# Substitutions in a minibinder against a YjgF-family lipoprotein

The starting design is a 63-residue helical minibinder that lays its second and third helices against a YjgF-family lipoprotein. All structures and binding changes described here come from computation, not laboratory measurement.

Target sequence: MSELIRKNYSELGQVKGPYVHAVRHNETLYISGLTAFGTTSQGKCISEQAEEIFRQFHCIASAEKTALSALIKVTIFVTSLEDIDQLRVVLFRHFGENLPASSLVQVTQLFSTEINIEIEAMLALNLE

Starting design: SRAFREAIREIRSARSRKELMRIFERIADKREADGGKEIPAAEFSRVLDAVSERLQELIRMEQ

Predicted starting complex, target first:
């Protein structure tokens, strides 16, 4: 029987809602949609908010003793496509040579009007 | 522009995904530093497309 391990990461602050930062099932980590909310990037352009989100993903990967080269899939929610090339630069820099499966979609609004991007992810664990 | 043509040439000549991403990072960093003076936005969109295309070529070569 596989079990679900619910995880919060102190580096990302306290969760204030009906979710955890991540759930592990078998050798896959399912990471909640991350945003720049509560950080100095809140209210900034999509690319700056994306850099903060990737800082959080790097923190999670480090806590799990892995790296973003182990990303399986990301889903990227944006409120505008105007700065898409700037976002593409951020994605290339953080994914490097190890591209995940990806969806990028525009939505009307995220949790706050100051939040312009949200990214959820699946991360492989125990890769060698 | 000359910088654009040189960027495209370098990207298309990359022999591994690791080399390609190193080339891209240098181009992106330089463009950020000069505010897009040498490679304007329209040309840079094409640079990004070329990176994507070369990545897919290199992935196929590895199969």
């Amino acid at each position: 029987m596989s079990e679900l391990i619910r995880k919060n990461y102190s580096e990302l602050g306290q969760v204030k809602g009906p979710y955890v930062h991540a759930v592990r099932h078998n050798e896959t980590l399912y990471i909640s949609g991350l945003t720049a909310f509560g950080t100095t990037s809140q209210g900034k352009c999509i690319s700056e908010q994306a850099e903060e989100i990737f800082r959080q993903f790097h923190c999670i990967a480090s806590a799990e003793k892995t790296a973003l080269s182990a990303l399986i899939k990301v889903t990227i929610f944006v409120t505008s496509l105007e700065d898409i090339d700037q976002l593409r630069v951020v994605l290339f820099r953080h994914f490097g040579e190890n591209l995940p499966a990806s969806s990028l979609v525009q939505v009307t609004q995220l949790f706050s009007t100051e939040i312009n991007i949200e990214i959820e992810a699946m991360l492989a664990l125990n890769l060698e | 522009s000359r910088a654009f043509r040189e960027a495209i040439r370098e990207i298309r000549s990359a022999r591994s995904r690791k080399e390609l991403m190193r080339i891209f990072e240098r181009i992106a960093d330089k463009r950020e530093a000069d505010g897009g003076k040498e490679i304007p936005a329209a040309e840079f969109s094409r640079v990004l497309d070329a990176v994507s295309e070369r990545l897919q070529e290199l992935i196929r070569m590895e199969q």

The target offers a helical surface bearing Asp85, Arg88, Val89, Phe92 and Arg93, followed by a loop from Gly96 to Leu99. Binder Met21, Phe24, Leu48, Val51 and Leu55 surround target Phe92, while binder Phe24 and Phe44 cover target Val89.

Polar contacts border this patch. Binder Glu25, Asp29 and Glu32 form salt bridges with target Arg93, and binder Asp49 pairs with target Arg88. Binder Ser45 hydrogen-bonds to target Asp85, and binder Arg17 to the backbone of target Glu97.

All substitutions are in the binder. Each variant is built from and compared with the reference, the best design so far.

## 1. Lys18Leu/Phe24Ile/Phe44Leu

With Lys18Leu/Phe24Ile/Phe44Leu, computed binding goes down. In the reference, Lys18 grazes target Glu97, both phenylalanines cover target Val89, and Phe24 also meets target Phe92. The variant has no reliable pose, so its contacts are unknown. Smaller aliphatic side chains may leave the patch underfilled. The starting design remains the reference.

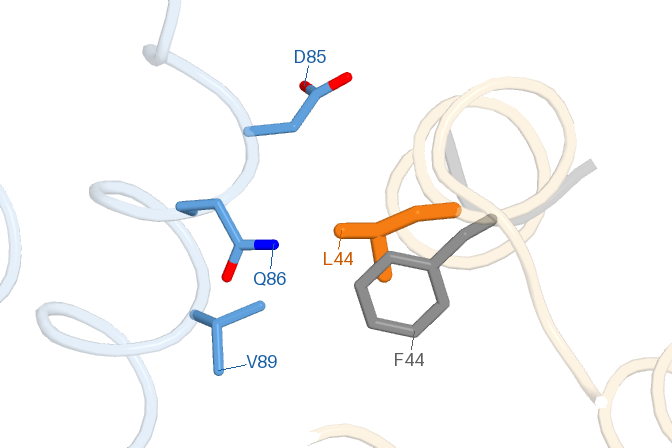
Phe44Leu near target Asp85, Gln86 and Val89, with the old side chain gray, the new one orange and target residues blue. The close-ups each come from a single predicted structure, whose polar contacts are dashed; a bond that most other predictions lack is treated as absent in the text.

## 2. Phe24Glu

Phe24Glu makes predicted affinity fall sharply. The ring that lay against target Val89 and Phe92 becomes a carboxylate, and no dependable binding mode remains. This single substitution shows that position 24 matters, probably because glutamate both removes nonpolar surface and is costly to bury. The reference stands.

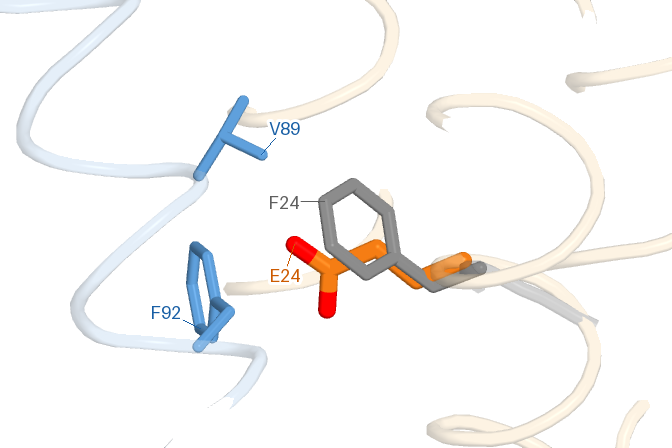
Phe24Glu beside target Val89 and Phe92, with the variant overlaid on the reference pose.

## 3. Met21Tyr/Glu32Thr/Leu48Val

Met21Tyr/Glu32Thr/Leu48Val is far inferior by the score and cannot be placed with confidence. In the reference, Met21 spans target Phe92, Gly96 and Glu97, Glu32 pairs with target Arg93, and Leu48 rests on target Asp85, Arg88 and Phe92. A rigid ring at 21, a lost charge at 32 or a shorter side chain at 48 could each be responsible. None is kept.

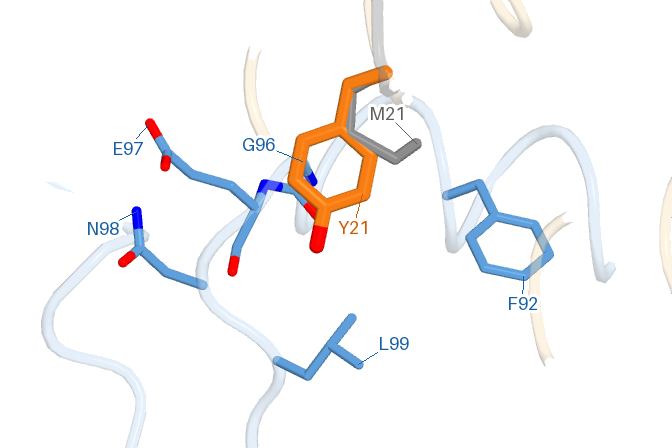
Met21Tyr near target Phe92 and the Gly96–Leu99 loop, with the variant overlaid on the reference pose.

## 4. Met21Val/Leu48Phe

The modelled interaction gets much weaker with Met21Val/Leu48Phe, and the pair is discarded. Both original residues touch target Phe92, whereas the variant's position is uncertain. Valine may lack methionine's reach toward the target loop, and phenylalanine may crowd the space that leucine fills.

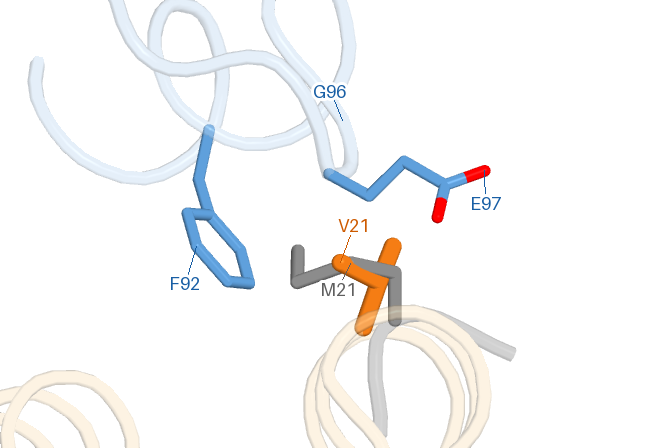
Met21Val beside target Phe92, Gly96 and Glu97.

## 5. Leu20Val/Asp29Asn

The calculation favors Leu20Val/Asp29Asn, which becomes the reference. Position 20 has no consistent target contact before or after. At 29, a hydrogen bond replaces the salt bridge to target Arg93, and elsewhere binder Leu48 gains contact with target Val89. With binder Glu25 and Glu32 already supplying negative charge, a neutral partner may suffice for the arginine. Valine could also alter the binder's own packing, so neither substitution can take the credit alone.

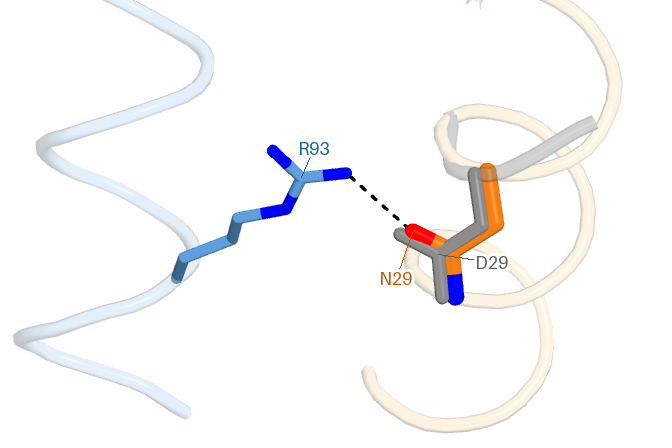
Asp29Asn beside target Arg93.

## 6. Arg17Ser/Leu48Tyr/Leu55His

For Arg17Ser/Leu48Tyr/Leu55His, computed binding drops steeply and no trustworthy pose emerges. Serine is probably too short to reproduce the hydrogen bond from Arg17 to the backbone of target Glu97. Tyrosine and histidine meanwhile put polar rings where two leucines lay against target Phe92. The reference is unchanged.

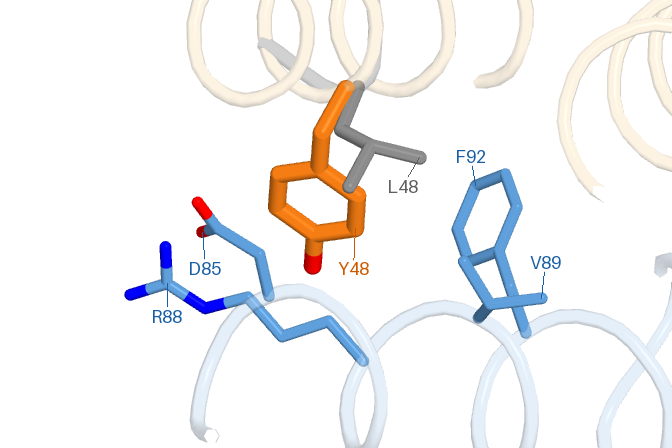
Leu48Tyr among target Asp85, Arg88, Val89 and Phe92.

## 7. Phe24Tyr/Phe44Gln

Phe24Tyr/Phe44Gln is strongly disfavored by the calculation and is set aside. Both phenylalanines cover target Val89 in the reference, but the variant has no well-defined placement. A hydroxyl at 24 and an amide at 44 both need hydrogen-bond partners, which the valine side chain cannot supply. That mismatch may explain the loss.

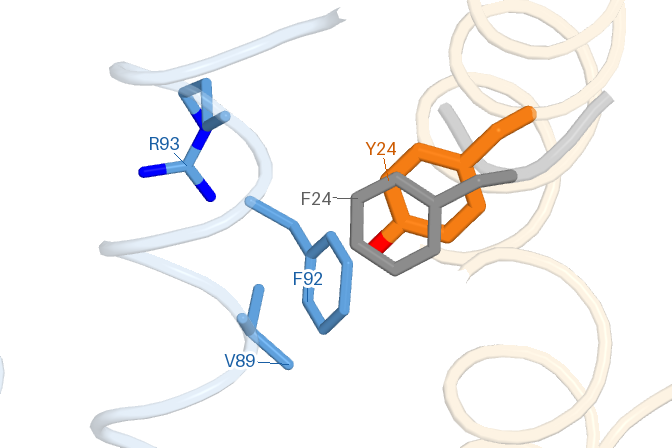
Phe24Tyr near target Val89, Phe92 and Arg93.

## 8. Arg17His/Lys18Arg/Glu32Gln

Predicted affinity falls a long way with Arg17His/Lys18Arg/Glu32Gln, leaving no credible pose. Positions 17 and 18 face target Glu97, and histidine may not reach its backbone as Arg17 does. Glutamine cannot keep the salt bridge from position 32 to target Arg93. With position 29 already neutral, that charge may be hard to spare, although this variant does not isolate it. The reference is retained.

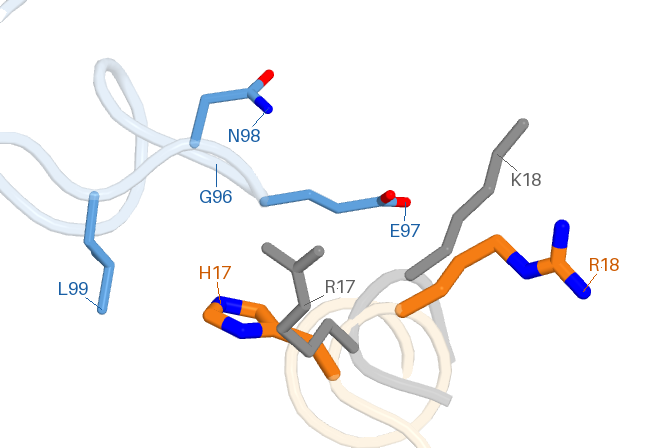
Arg17His and Lys18Arg beside target Gly96, Glu97, Asn98 and Leu99.

## 9. Phe24Tyr/Phe44Met/Asp49Glu

Phe24Tyr/Phe44Met/Asp49Glu gives a much weaker modelled interaction and is dropped. Methionine keeps position 44 nonpolar opposite target Val89, and glutamate keeps the charge that pairs with target Arg88, yet no reliable complex is predicted. Altered shape may matter at either position. The tyrosine shared with variant 7 is also a suspect.

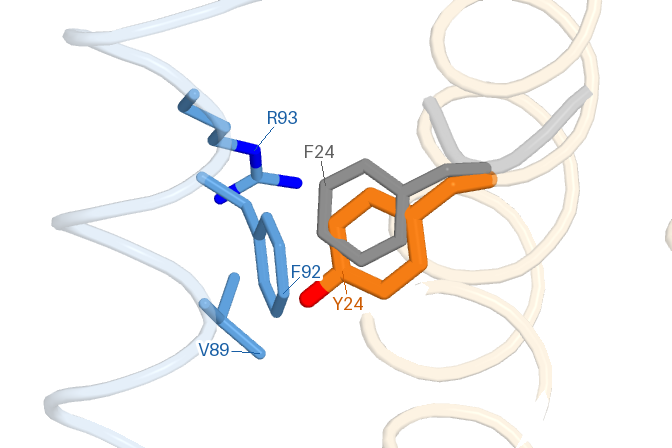
Phe24Tyr near target Val89, Phe92 and Arg93, with the variant overlaid on the reference pose.

## 10. Met61Ala

Met61Ala leaves computed binding essentially unchanged. Near the end of the binder's third helix, neither methionine nor alanine makes steady contact with the target, which is consistent with the neutral result. The reference keeps Met61.

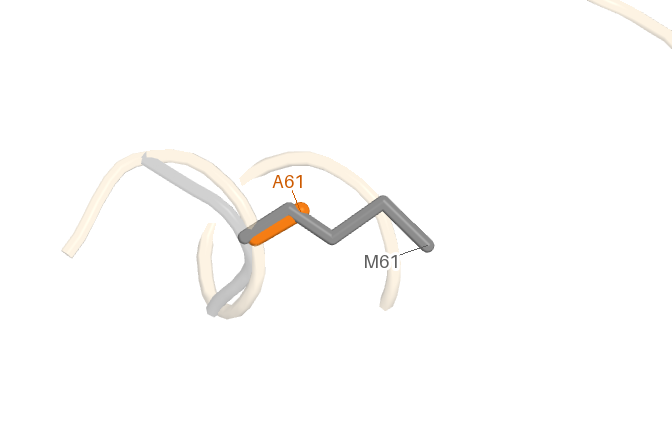
Met61Ala, with no target residue close enough to be drawn.

## 11. Phe24Leu/Ser45Gln

By the score, Phe24Leu/Ser45Gln is greatly inferior, and it is not adopted. The reference uses Phe24 to cover target Val89 and Phe92, and Ser45 to hydrogen-bond to target Asp85. The variant's contacts cannot be assigned. Leucine may not replace a broad, flat ring, and glutamine may be too long for serine's place.

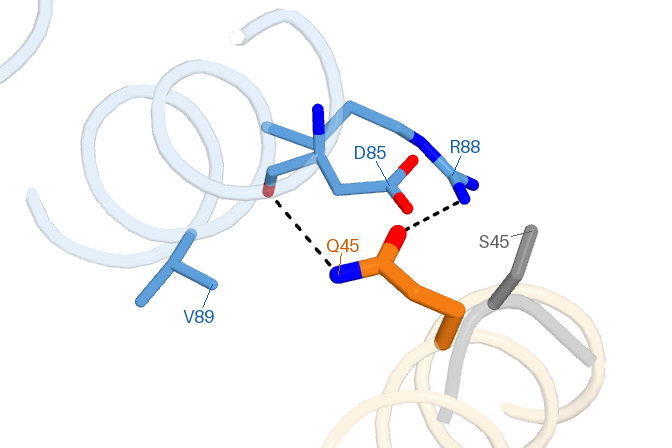
Ser45Gln near target Asp85, Arg88 and Val89.

## 12. Lys18Tyr/Phe24Val/Ser45Asn

The calculation heavily disfavors Lys18Tyr/Phe24Val/Ser45Asn and finds no convincing pose. Tyrosine removes a positive charge near target Glu97, valine offers much less surface to target Val89 and Phe92, and asparagine changes the hydrogen-bond donor facing target Asp85. Because both Ser45 variants also lose Phe24, they do not establish that serine is required. The reference holds.

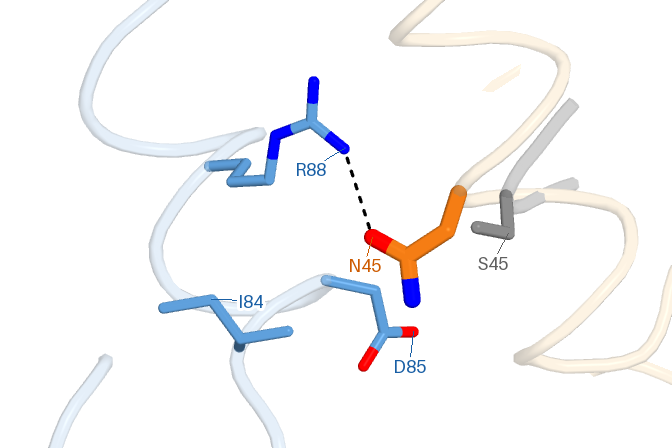
Ser45Asn near target Ile84, Asp85 and Arg88.

## 13. Phe24Tyr/Leu48Phe

With Phe24Tyr/Leu48Phe, predicted affinity falls markedly, and both substitutions are left behind. The original residues share target Val89 and Phe92, whereas the variant cannot be confidently positioned. Enlarging both may overfill the center of the interface. Each has appeared in other disfavored combinations, but neither is tested alone.

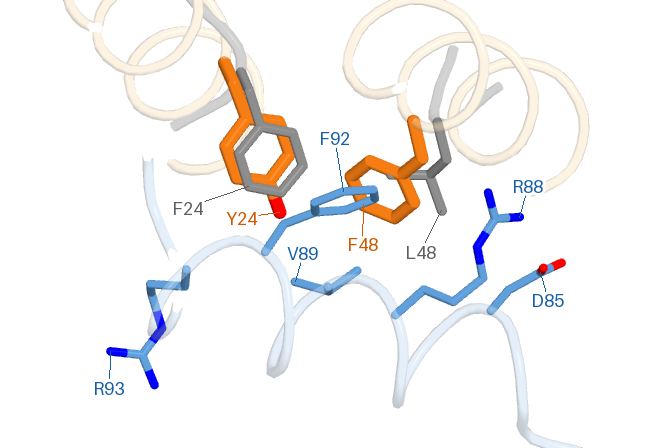
Leu48Phe and Phe24Tyr near target Asp85, Arg88, Val89, Phe92 and Arg93.

## 14. Lys18Arg/Glu25Tyr/Leu55Ile

Computed binding goes far down for Lys18Arg/Glu25Tyr/Leu55Ile, and the pose becomes uncertain. In the reference, Glu25 both lies against target Arg93 and pairs with its charge, and tyrosine cannot form that salt bridge. Arginine preserves the charge near target Glu97, while isoleucine reshapes a side chain that meets target Phe92. The lost salt bridge is one plausible cause. The reference stays.

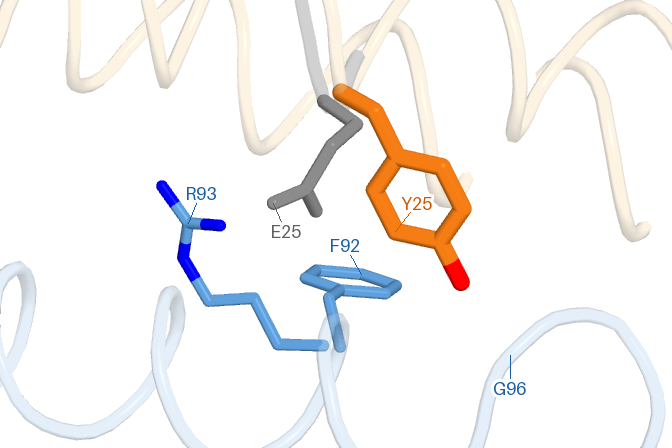
Glu25Tyr near target Phe92, Arg93 and Gly96.

## 15. Glu25Asp/Leu55Ile

Glu25Asp/Leu55Ile weakens the modelled interaction and is not carried forward. The shorter Asp25 keeps the salt bridge to target Arg93 but no longer packs along it. Ile55 touches target Leu99 instead of target Phe92. Charge and hydrophobicity are both preserved, so side-chain length and branching are the likely explanation.

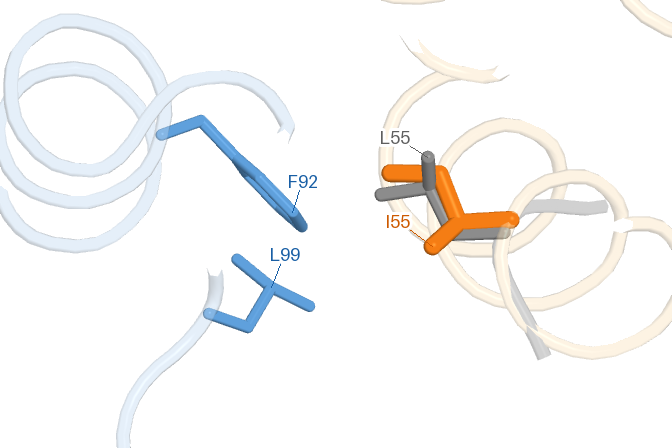
Leu55Ile near target Phe92 and Leu99.

## 16. Arg31Tyr/Ser52Gly/Arg60Glu

Predicted affinity rises with Arg31Tyr/Ser52Gly/Arg60Glu, making this the new reference. Positions 31 and 60 have no persistent target contact in either design, and position 52 only brushes target Phe92 as serine or glycine. These contacts do not explain the gain. A less positive binder might better suit a site bearing target Arg88 and Arg93, but this is conjecture.

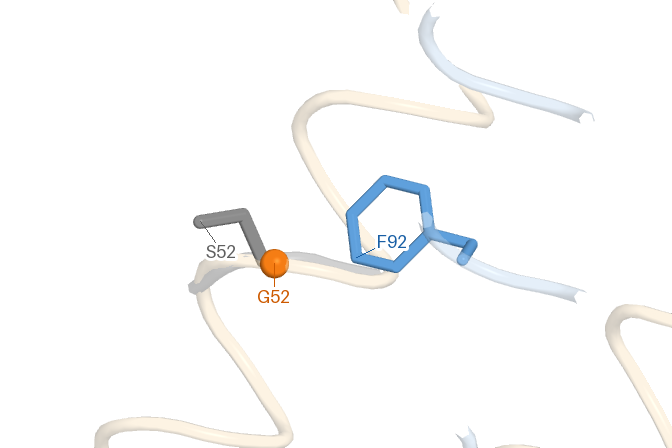
Ser52Gly beside target Phe92.

## 17. Gln56Asn

Gln56Asn is superior by the score and becomes the reference. Both amides make only marginal contact with target Leu99. Elsewhere, binder Arg17 now packs against target Glu97, while binder Met21 loses contact with target Phe92 and binder Glu25 keeps its salt bridge to target Arg93 without the accompanying packing. The shorter side chain may let the binder settle differently, though the contacts give no clear reason for the gain.

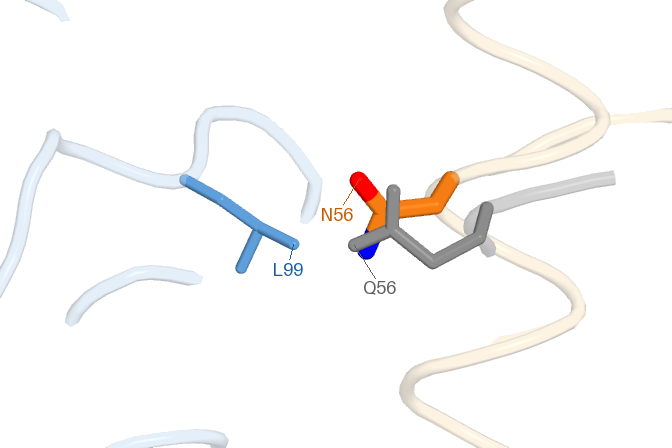
Gln56Asn beside target Leu99.

## What the predictions favor

The best design overall carries Leu20Val/Asp29Asn/Arg31Tyr/Ser52Gly/Gln56Asn/Arg60Glu. Its computed binding is far better than that of the starting design, and its interface is predicted with confidence.

Final design: SRAFREAIREIRSARSRKEVMRIFERIANKYEADGGKEIPAAEFSRVLDAVGERLNELIEMEQ

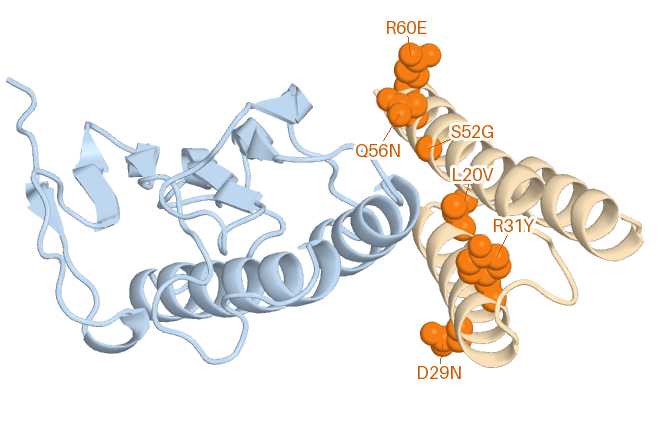
The final complex, with the target pale blue, the binder pale orange and side chains that differ from the start shown as orange spheres.

The predictions favor a closely fitted nonpolar cover for target Val89 and Phe92, supplied by binder Phe24, Phe44, Leu48, Val51 and Leu55. The evidence is most direct at position 24, where glutamate alone causes a large predicted loss. Every variant that replaces Phe24, Phe44, Leu48 or Leu55 is disfavored, though nearly all carry several substitutions.

Around this center, the models favor glutamates at binder positions 25 and 32 for target Arg93, with room for a neutral amide at 29. They retain binder Asp49 opposite target Arg88 and the small donor Ser45 opposite target Asp85. Long, flexible side chains at binder positions 17, 18 and 21 reach the target loop around Glu97.

The calculations argue against placing charged or polar groups on the nonpolar patch, resizing the side chains that cover it, or removing the glutamates facing target Arg93. Their gains come from variants that preserve this center and alter its rim or positions with little direct target contact.